Substitutions in a minibinder directed at MoaD

The target was molybdopterin synthase subunit MoaD from Ekhidna.

Target sequence: MIVVKAFGHVKEVLGSELEVNRELIDVKSLRDYLGNEYPTIVWSTVAIAVNKKYVQDPDPISPGDEIALIPPVSGG

Starting binder sequence: SPSAIEIAKELLEEFEEIKEASDDEEVKKIAEQLMDVLEWLLEDENEETAEYLKNFMEKQDVEAVLEELKAKVNQ

Computed backbone of the complex, before any changes:
């Protein structure tokens, strides 16, 4: 289980915190899962942080990790 | 020269002032989103969060956003 914190417009859709009860092995599997569950969000624009670090899609996720979903602040 | 953590704390105060001064809902939402992220990062003041703060402030162009919001409040 991982805990996902959401910000900005992602927070409006998911709520501020969401528990994901899936065995997701890496950031890509998380991004794919979220794309399937919340298809109205363009997940390619959302930064994913693991334990307050920038990560890439192949990077691993472990149980107990804190995930943050940080969309861009403005169109601008 | 100030650290990324010191800069982030100063930005938090400035966005809070903007949020309280503005009647524009869009300005308030932008300020709130940035404050939420900065507050979350500042919960743990260590070398890793300082590095993330530096990258976040650069990638989101946070200082430019601050200047845009200040201009809107001063109109």
């Amino acid at each position: 289980m991982i805990v996902v914190k959401a910000f900005g417009h992602v927070k409006e859709v998911l709520g501020s915190e969401l528990e994901v009860n899936r065995e997701l092995i890496d950031v890509k599997s998380l991004r794919d899962y979220l794309g399937n569950e919340y298809p109205t969000i363009v997940w390619s624009t959302v930064a994913i942080a693991v334990n307050k670090k920038y990560v890439q899609d192949p990077d691993p996720i472990s149980p107990g990790d804190e995930i943050a979903l940080i969309p861009p602040v403005s169109g601008g | 020269s100030p650290s990324a953590i010191e800069i982030a704390k100063e930005l938090l105060e400035e966005f809070e002032e903007i949020k309280e001064a503005s009647d524009d809902e869009e300005v308030k939402k932008i300020a709130e989103q940035l404050m939420d992220v900065l507050e979350w990062l500042l919960e743990d003041e260590n070398e890793e969060t300082a590095e993330y703060l530096k990258n976040f402030m650069e990638k989101q162009d946070v200082e430019a956003v601050l200047e845009e919001l200040k201009a809107k409040v001063n109109q």

All structures and effects on binding described here were predicted by a computational model, and none was measured.

The first candidate changed binder glutamine 60 to lysine, and its predicted binding outlook was negative relative to the starting design. Gln60, in helix 3, had rested against target Val73 and hydrogen-bonded to its backbone. Lys60 lost both contacts and only grazed target Pro71 and Pro72, suggesting that this uncharged loop had little to offer a long, charged side chain. The starting design remained the running best.

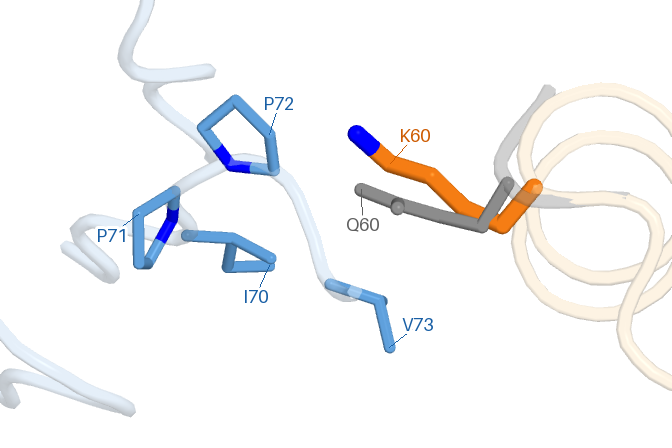
Glutamine 60 to lysine beside target Ile70 to Val73, with the old side chain in gray, the new one in orange and target residues in blue. Throughout, dashed lines are the polar contacts of just the one model drawn; the description keeps to bonds found in a majority of the models.

Aspartate 44 to tyrosine, combined with glutamine 60 to arginine, was predicted to underperform the running best. The binder's loop residue Asp44 had formed a salt bridge with target Lys52, which the neutral tyrosine scarcely reached. Arg60 hydrogen-bonded to the backbone of target Ile70 and Pro71, but binder Gln33 and Trp40 lost hydrogen bonds to target Pro71 and Lys52, respectively. Either substitution could have been responsible.

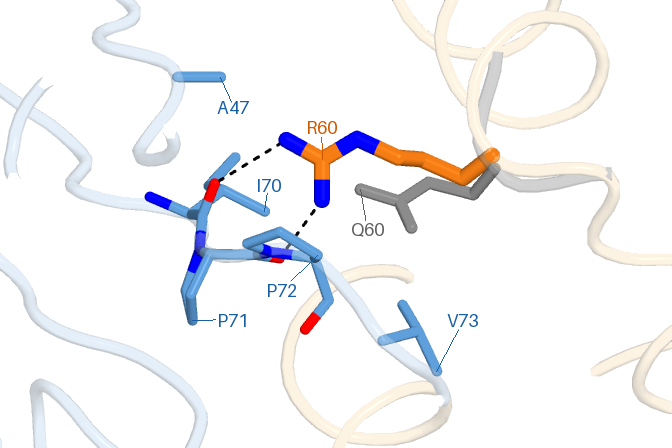
Glutamine 60 to arginine, with target Ala47 and Ile70 to Val73.

Against the target, the glutamine 60 to alanine variant was predicted to perform on par with the running best, and it was not adopted. Ala60 made only marginal contact with target Val73, and binder Ile30 and Gln33 lost their contacts with that residue. The glutamine's hydrogen bond therefore appeared dispensable, implying that lysine had suffered from what it introduced.

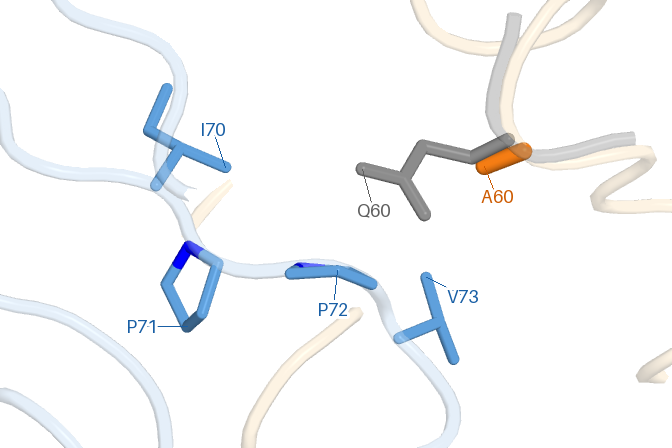
Glutamine 60 to alanine, with target Ile70 to Val73.

For the variant carrying isoleucine 18 to valine and glutamine 60 to leucine, computed binding was weaker than that of the running best. Position 18, in helix 1, had no lasting target contact with either side chain, and neither did Leu60. Along helix 3, binder Glu48, Tyr52 and Asn55 stopped packing against target Lys53, Ile70 and Tyr54, respectively. This suggested a shifted helix, although the two substitutions were not tested separately.

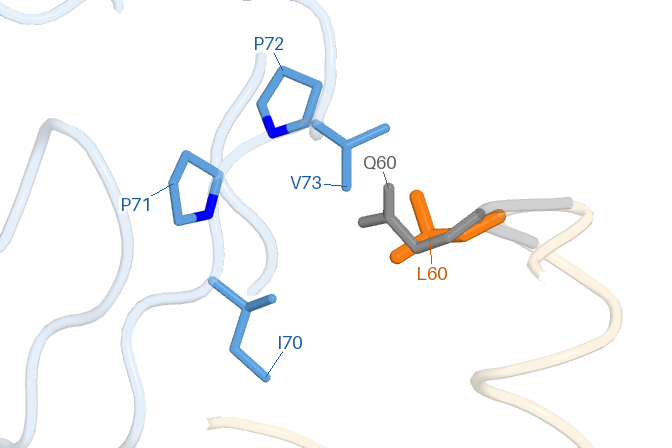
Glutamine 60 to leucine, with target Ile70 to Val73.

All told, the variant combining aspartate 36 to tryptophan and tyrosine 52 to tryptophan was expected to bind far more weakly. Asp36, in binder helix 2, had lain against target Phe7 and paired with target Lys11, while Tyr52, in helix 3, had covered target Ala49, Lys52, Lys53, Tyr54 and Ile70. The new complex could not be modelled reliably, so its contacts were unknown. Crowding by the large rings and removal of the acidic partner for Lys11 were both plausible causes.

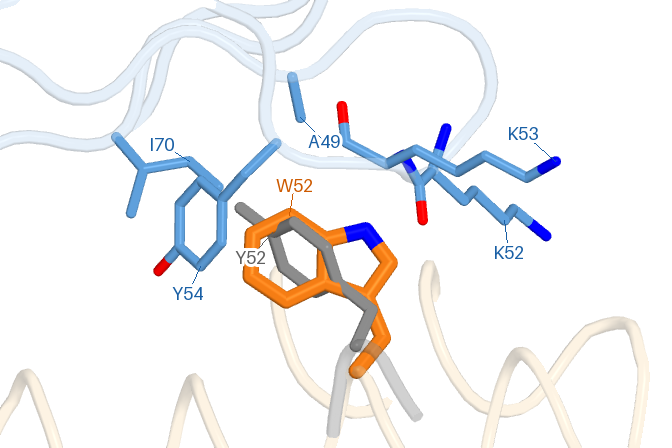
Tyrosine 52 to tryptophan, with target Ala49, Lys52, Lys53, Tyr54 and Ile70.

The predicted outlook for asparagine 55 to tyrosine was positive. This helix 3 position lay against target Tyr54 before and after, but an aromatic ring probably gave that tyrosine a broader packing surface than the small amide had. Binder Phe56 gained contact with target Ile70 and lost a backbone hydrogen bond to Tyr54, which binder Lys59 also ceased to touch. Tyr55 was carried forward into the running best.

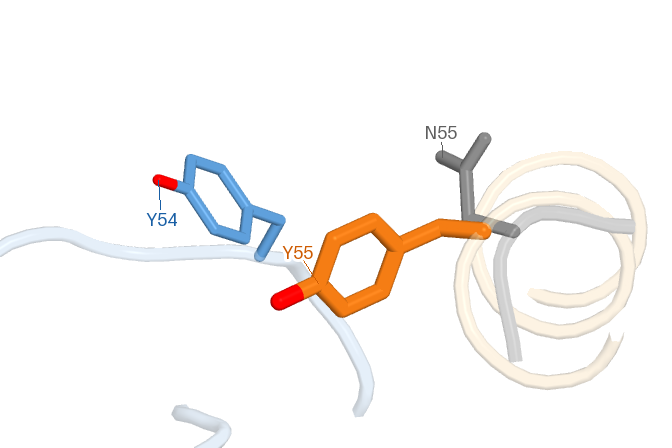
Asparagine 55 to tyrosine, with target Tyr54.

Changing tyrosine 55 to tryptophan gave a candidate that underperformed the new running best in the predictions. Trp55 kept the contact with target Tyr54 and also reached target Ala47, but binder Glu48 lost its salt bridge to target Lys53. The larger ring may have disturbed the neighboring fit by more than its extra contact repaid.

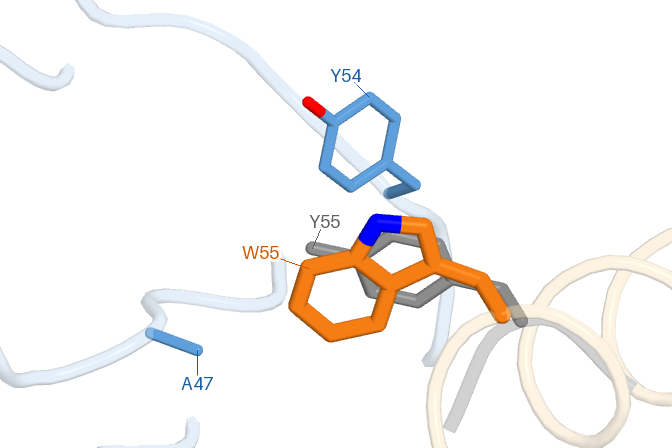
Tyrosine 55 to tryptophan, with target Ala47 and Tyr54.

Against the target, the glutamine 60 to methionine variant was predicted to perform worse than the running best. In the Tyr55 design, Gln60 touched target Pro72 and hydrogen-bonded to the backbone of Pro71 and Val73. Methionine kept only the Pro72 contact. Since alanine had been tolerated earlier, the likelier problem was a long, nonpolar side chain beside backbone groups that it could not satisfy.

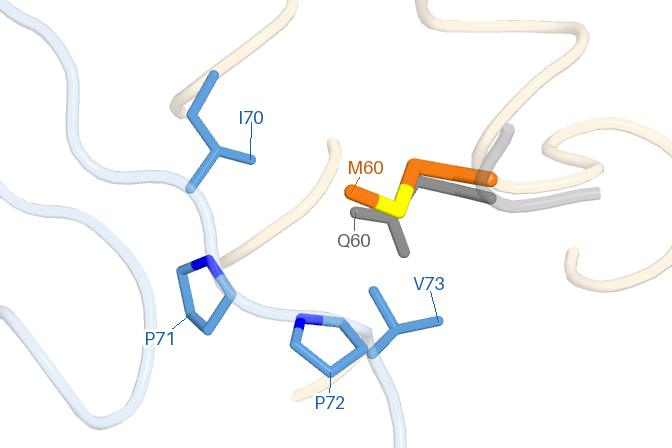
Glutamine 60 to methionine, with target Ile70 to Val73.

For the tyrosine 55 to isoleucine variant, modelled binding was weaker than that of the running best. Ile55 still met target Tyr54, and binder Lys59 regained contact with it, so the contacts alone did not explain the decline. A flat ring may have suited Tyr54 better than a branched aliphatic group.

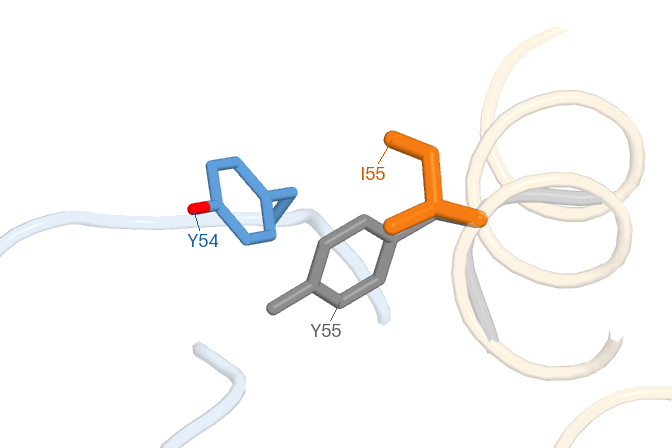
Tyrosine 55 to isoleucine, with target Tyr54.

Taken together, leucine 34 to alanine and valine 37 to glutamine gave a variant expected to bind far more weakly. Both positions lay in helix 2. Ala34 gave up most of the leucine's contact with target Val73, and Gln37 placed a polar amide where valine had met the hydrophobic target residues Phe7 and Ile70. Binder Gln33 also lost its hold on target Pro71 and Val73. Poorer hydrophobic packing was the probable cause, with each substitution's share unresolved.

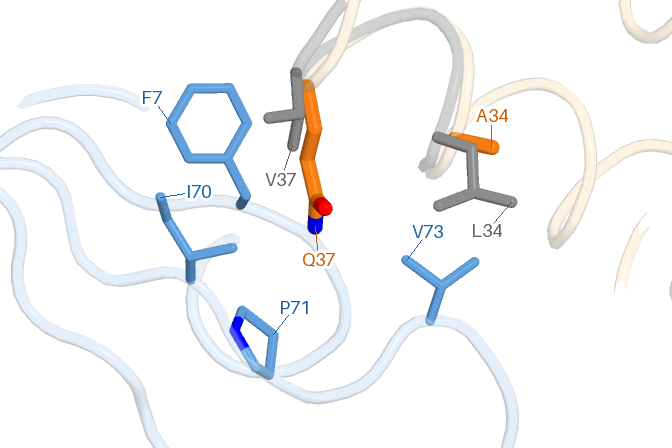
Valine 37 to glutamine and leucine 34 to alanine, with target Phe7, Ile70, Pro71 and Val73.

Aspartate 23 to lysine had a neutral predicted outlook. Neither side chain at this binder loop position kept in contact with the target, which probably explained why reversing the charge mattered little. Asp23 was retained.

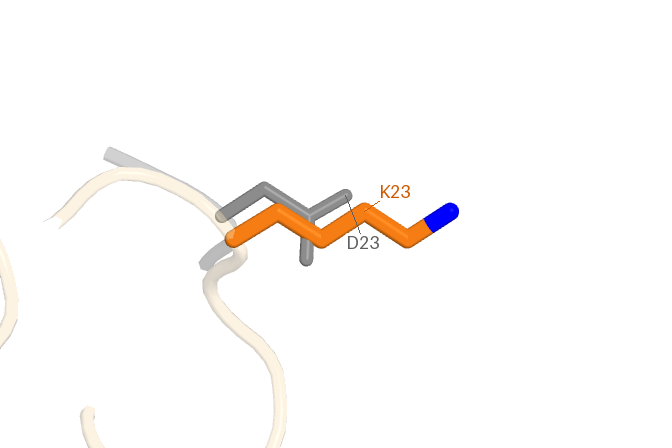
Aspartate 23 to lysine, with no target residue near enough to be drawn.

Binder tyrosine 52 to asparagine was predicted to outperform the running best. Asn52 gave up the ring's contacts with target Ala49, Tyr54 and Ile70, but stayed against target Lys52 and hydrogen-bonded to Lys53. Binder Phe56 and Lys59 settled against target Tyr54. At target Lys52, binder Glu43 exchanged a salt bridge for a backbone hydrogen bond, Asp44 lost its salt bridge and Thr49 lost contact. The smaller, polar residue may have let helix 3 seat more favorably, and Asn52 was carried forward.

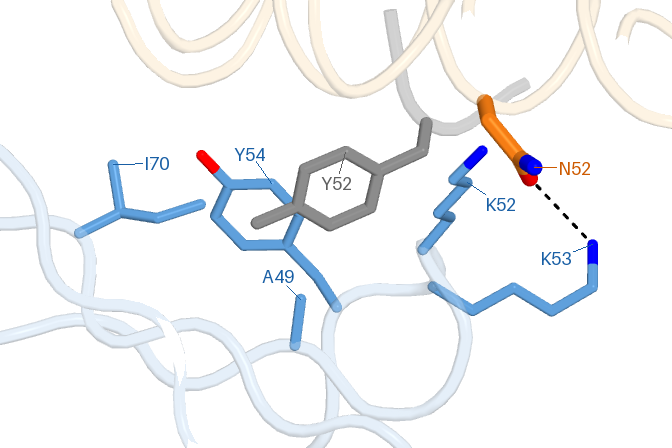
Tyrosine 52 to asparagine, with target Ala49, Lys52, Lys53, Tyr54 and Ile70.

Against the target, the variant with glutamate 51 to aspartate and phenylalanine 56 to arginine was computed to perform far worse than the running best. Position 51, in helix 3, made no persistent target contact in either form. Arg56 touched target Tyr54 as phenylalanine had, but binder Lys59 no longer did. These small contact changes did not account for so large a drop. Replacing a hydrophobic ring with a charge was a plausible cause, though it was not isolated.

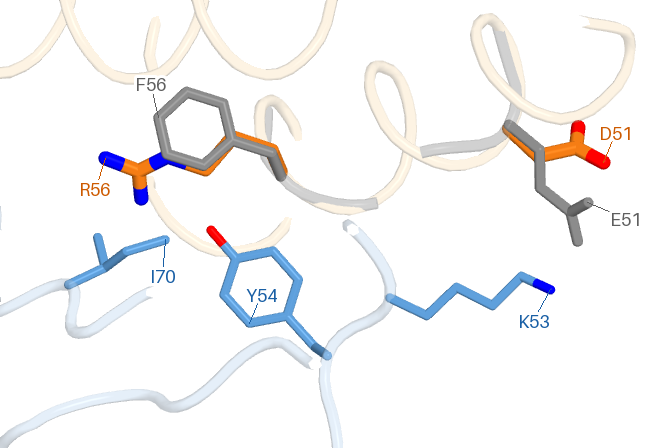
Phenylalanine 56 to arginine and glutamate 51 to aspartate, with target Lys53, Tyr54 and Ile70.

With glutamate 48 to aspartate, predicted binding was on par with that of the running best. Glu48, in helix 3, had only brushed target Lys53, whereas the shorter acid formed a salt bridge with it. Charge pairs exposed to water often contribute little, which may have applied here. The substitution was not kept.

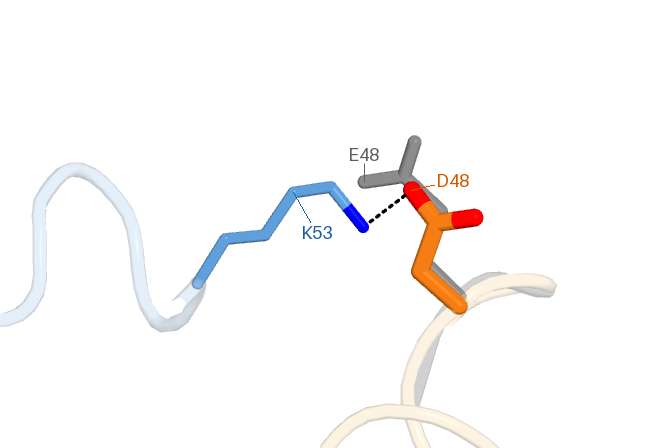
Glutamate 48 to aspartate, with target Lys53.

Overall, the variant combining glutamine 33 to phenylalanine and lysine 59 to arginine was expected to bind more strongly. Gln33, in helix 2, had touched target Gly8 and Val73 and hydrogen-bonded to the backbone of Pro71. Phe33 traded that bond for packing across target Phe7, Gly8, Ile70, Pro71 and Val73, a largely nonpolar patch suited to an aromatic ring. Arg59, in helix 3, lay against target Tyr54 as lysine had. The two contributions could not be separated, and both substitutions entered the running best.

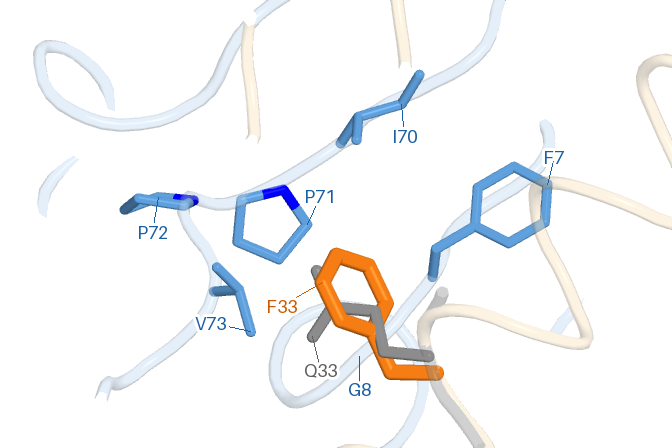
Glutamine 33 to phenylalanine, with target Phe7, Gly8 and Ile70 to Val73.

For glutamine 60 to tyrosine, the predicted outlook was negative. Tyr60 spread over target Tyr54, Ile70, Pro71 and Pro72, and its hydrogen bonds went to the backbone of Ile70 and Pro71 instead of Pro71 and Val73. Meanwhile, binder Phe56 lost contact with target Tyr54, and binder Val65 with target Val73. The bulky ring appeared to gain its contacts at its neighbors' expense.

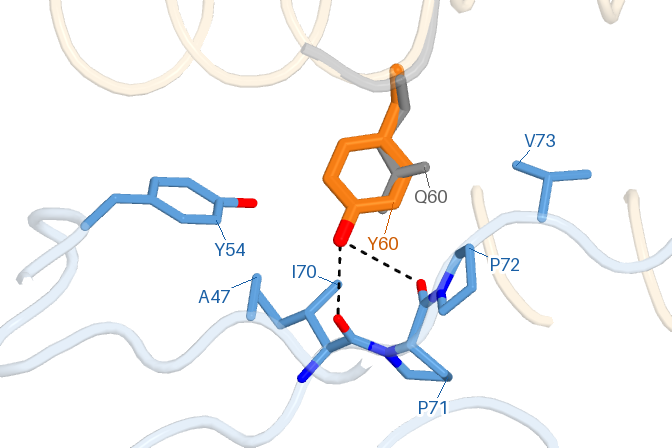
Glutamine 60 to tyrosine, with target Ala47, Tyr54 and Ile70 to Val73.

Alanine 64 to glycine, paired with lysine 72 to isoleucine, matched the running best in the predictions. Both positions lay in binder helix 4 and lacked sustained target contact before and after, consistent with the neutral result. Neither substitution was adopted.

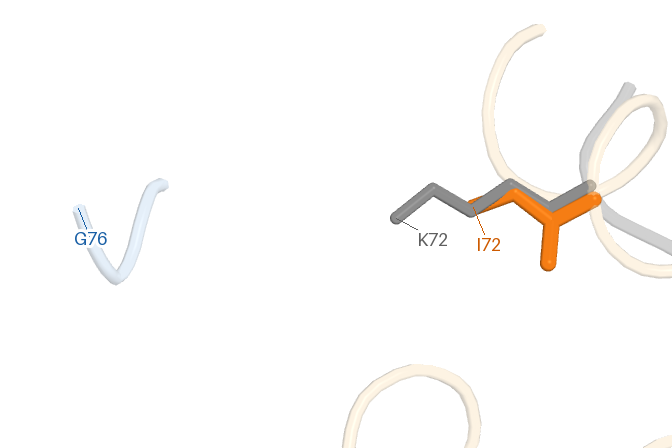
Lysine 72 to isoleucine, with target Gly76.

Against the target, the glutamine 60 to histidine variant was predicted to perform on par with the running best. His60 replaced the glutamine's contacts along target Pro71 to Val73 with a hydrogen bond to target Tyr54. A compact polar ring seemed to be accommodated without advantage, and Gln60 stayed.

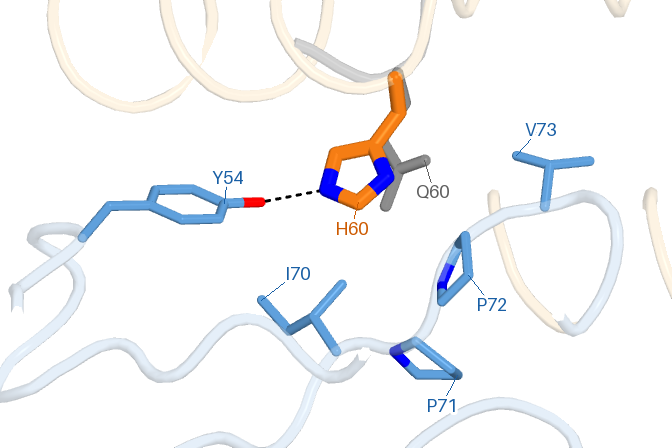
Glutamine 60 to histidine, with target Tyr54 and Ile70 to Val73.

When glutamate 48 to aspartate was tried again, now alongside Phe33 and Arg59, computed binding was level with that of the running best. Both acids rested against target Lys53, and aspartate added a salt bridge. That pairing again brought no evident benefit, and Glu48 was retained.

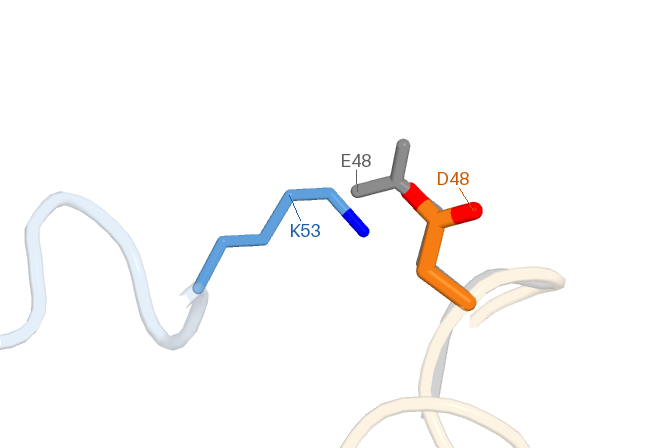
Glutamate 48 to aspartate, beside target Lys53.

The best design overall carried glutamine 33 to phenylalanine, tyrosine 52 to asparagine, asparagine 55 to tyrosine and lysine 59 to arginine. Its predicted binding was far better than that of the starting design, and its interface was modelled with confidence.

Final binder sequence: SPSAIEIAKELLEEFEEIKEASDDEEVKKIAEFLMDVLEWLLEDENEETAENLKYFMERQDVEAVLEELKAKVNQ

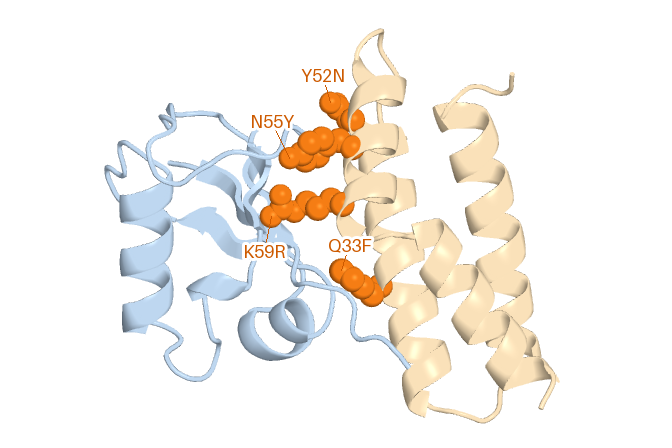
The whole final complex, with the target in pale blue, the binder in pale orange and the side chains that differ from the start as orange spheres.

The predictions favored a hydrophobic face on binder helix 2, with Phe33, Leu34 and Val37 covering the patch formed by target Phe7, Ile70 and Val73. Binder Trp40, which was never varied, extended this face across target Lys5, Phe7, Lys52, Glu66 and Ala68. Complementary charges bordered it, with binder Lys29, Asp36 and Glu43 pairing with target Glu12, Lys11 and Lys5, respectively. On helix 3, the favored arrangement was a small, polar asparagine at position 52 beside target Lys52 and Lys53, with binder Tyr55, Phe56 and Arg59 gathered around target Tyr54. Position 55 preferred tyrosine to asparagine, isoleucine or tryptophan. Position 60 suited glutamine against the backbone of the target loop and tolerated alanine or histidine, while position 48 accepted either acid.

The predictions argued against lysine, methionine or tyrosine at binder position 60, and less directly against arginine or leucine, which were tested only in pairs. The largest predicted losses came from paired substitutions that shrank position 34 and made 37 polar, put tryptophans at 36 and 52, or placed arginine at 56 alongside aspartate at 51. Additional contacts did not by themselves improve predicted binding, which seemed to depend more on whether a side chain fitted its patch of the target without displacing its neighbors.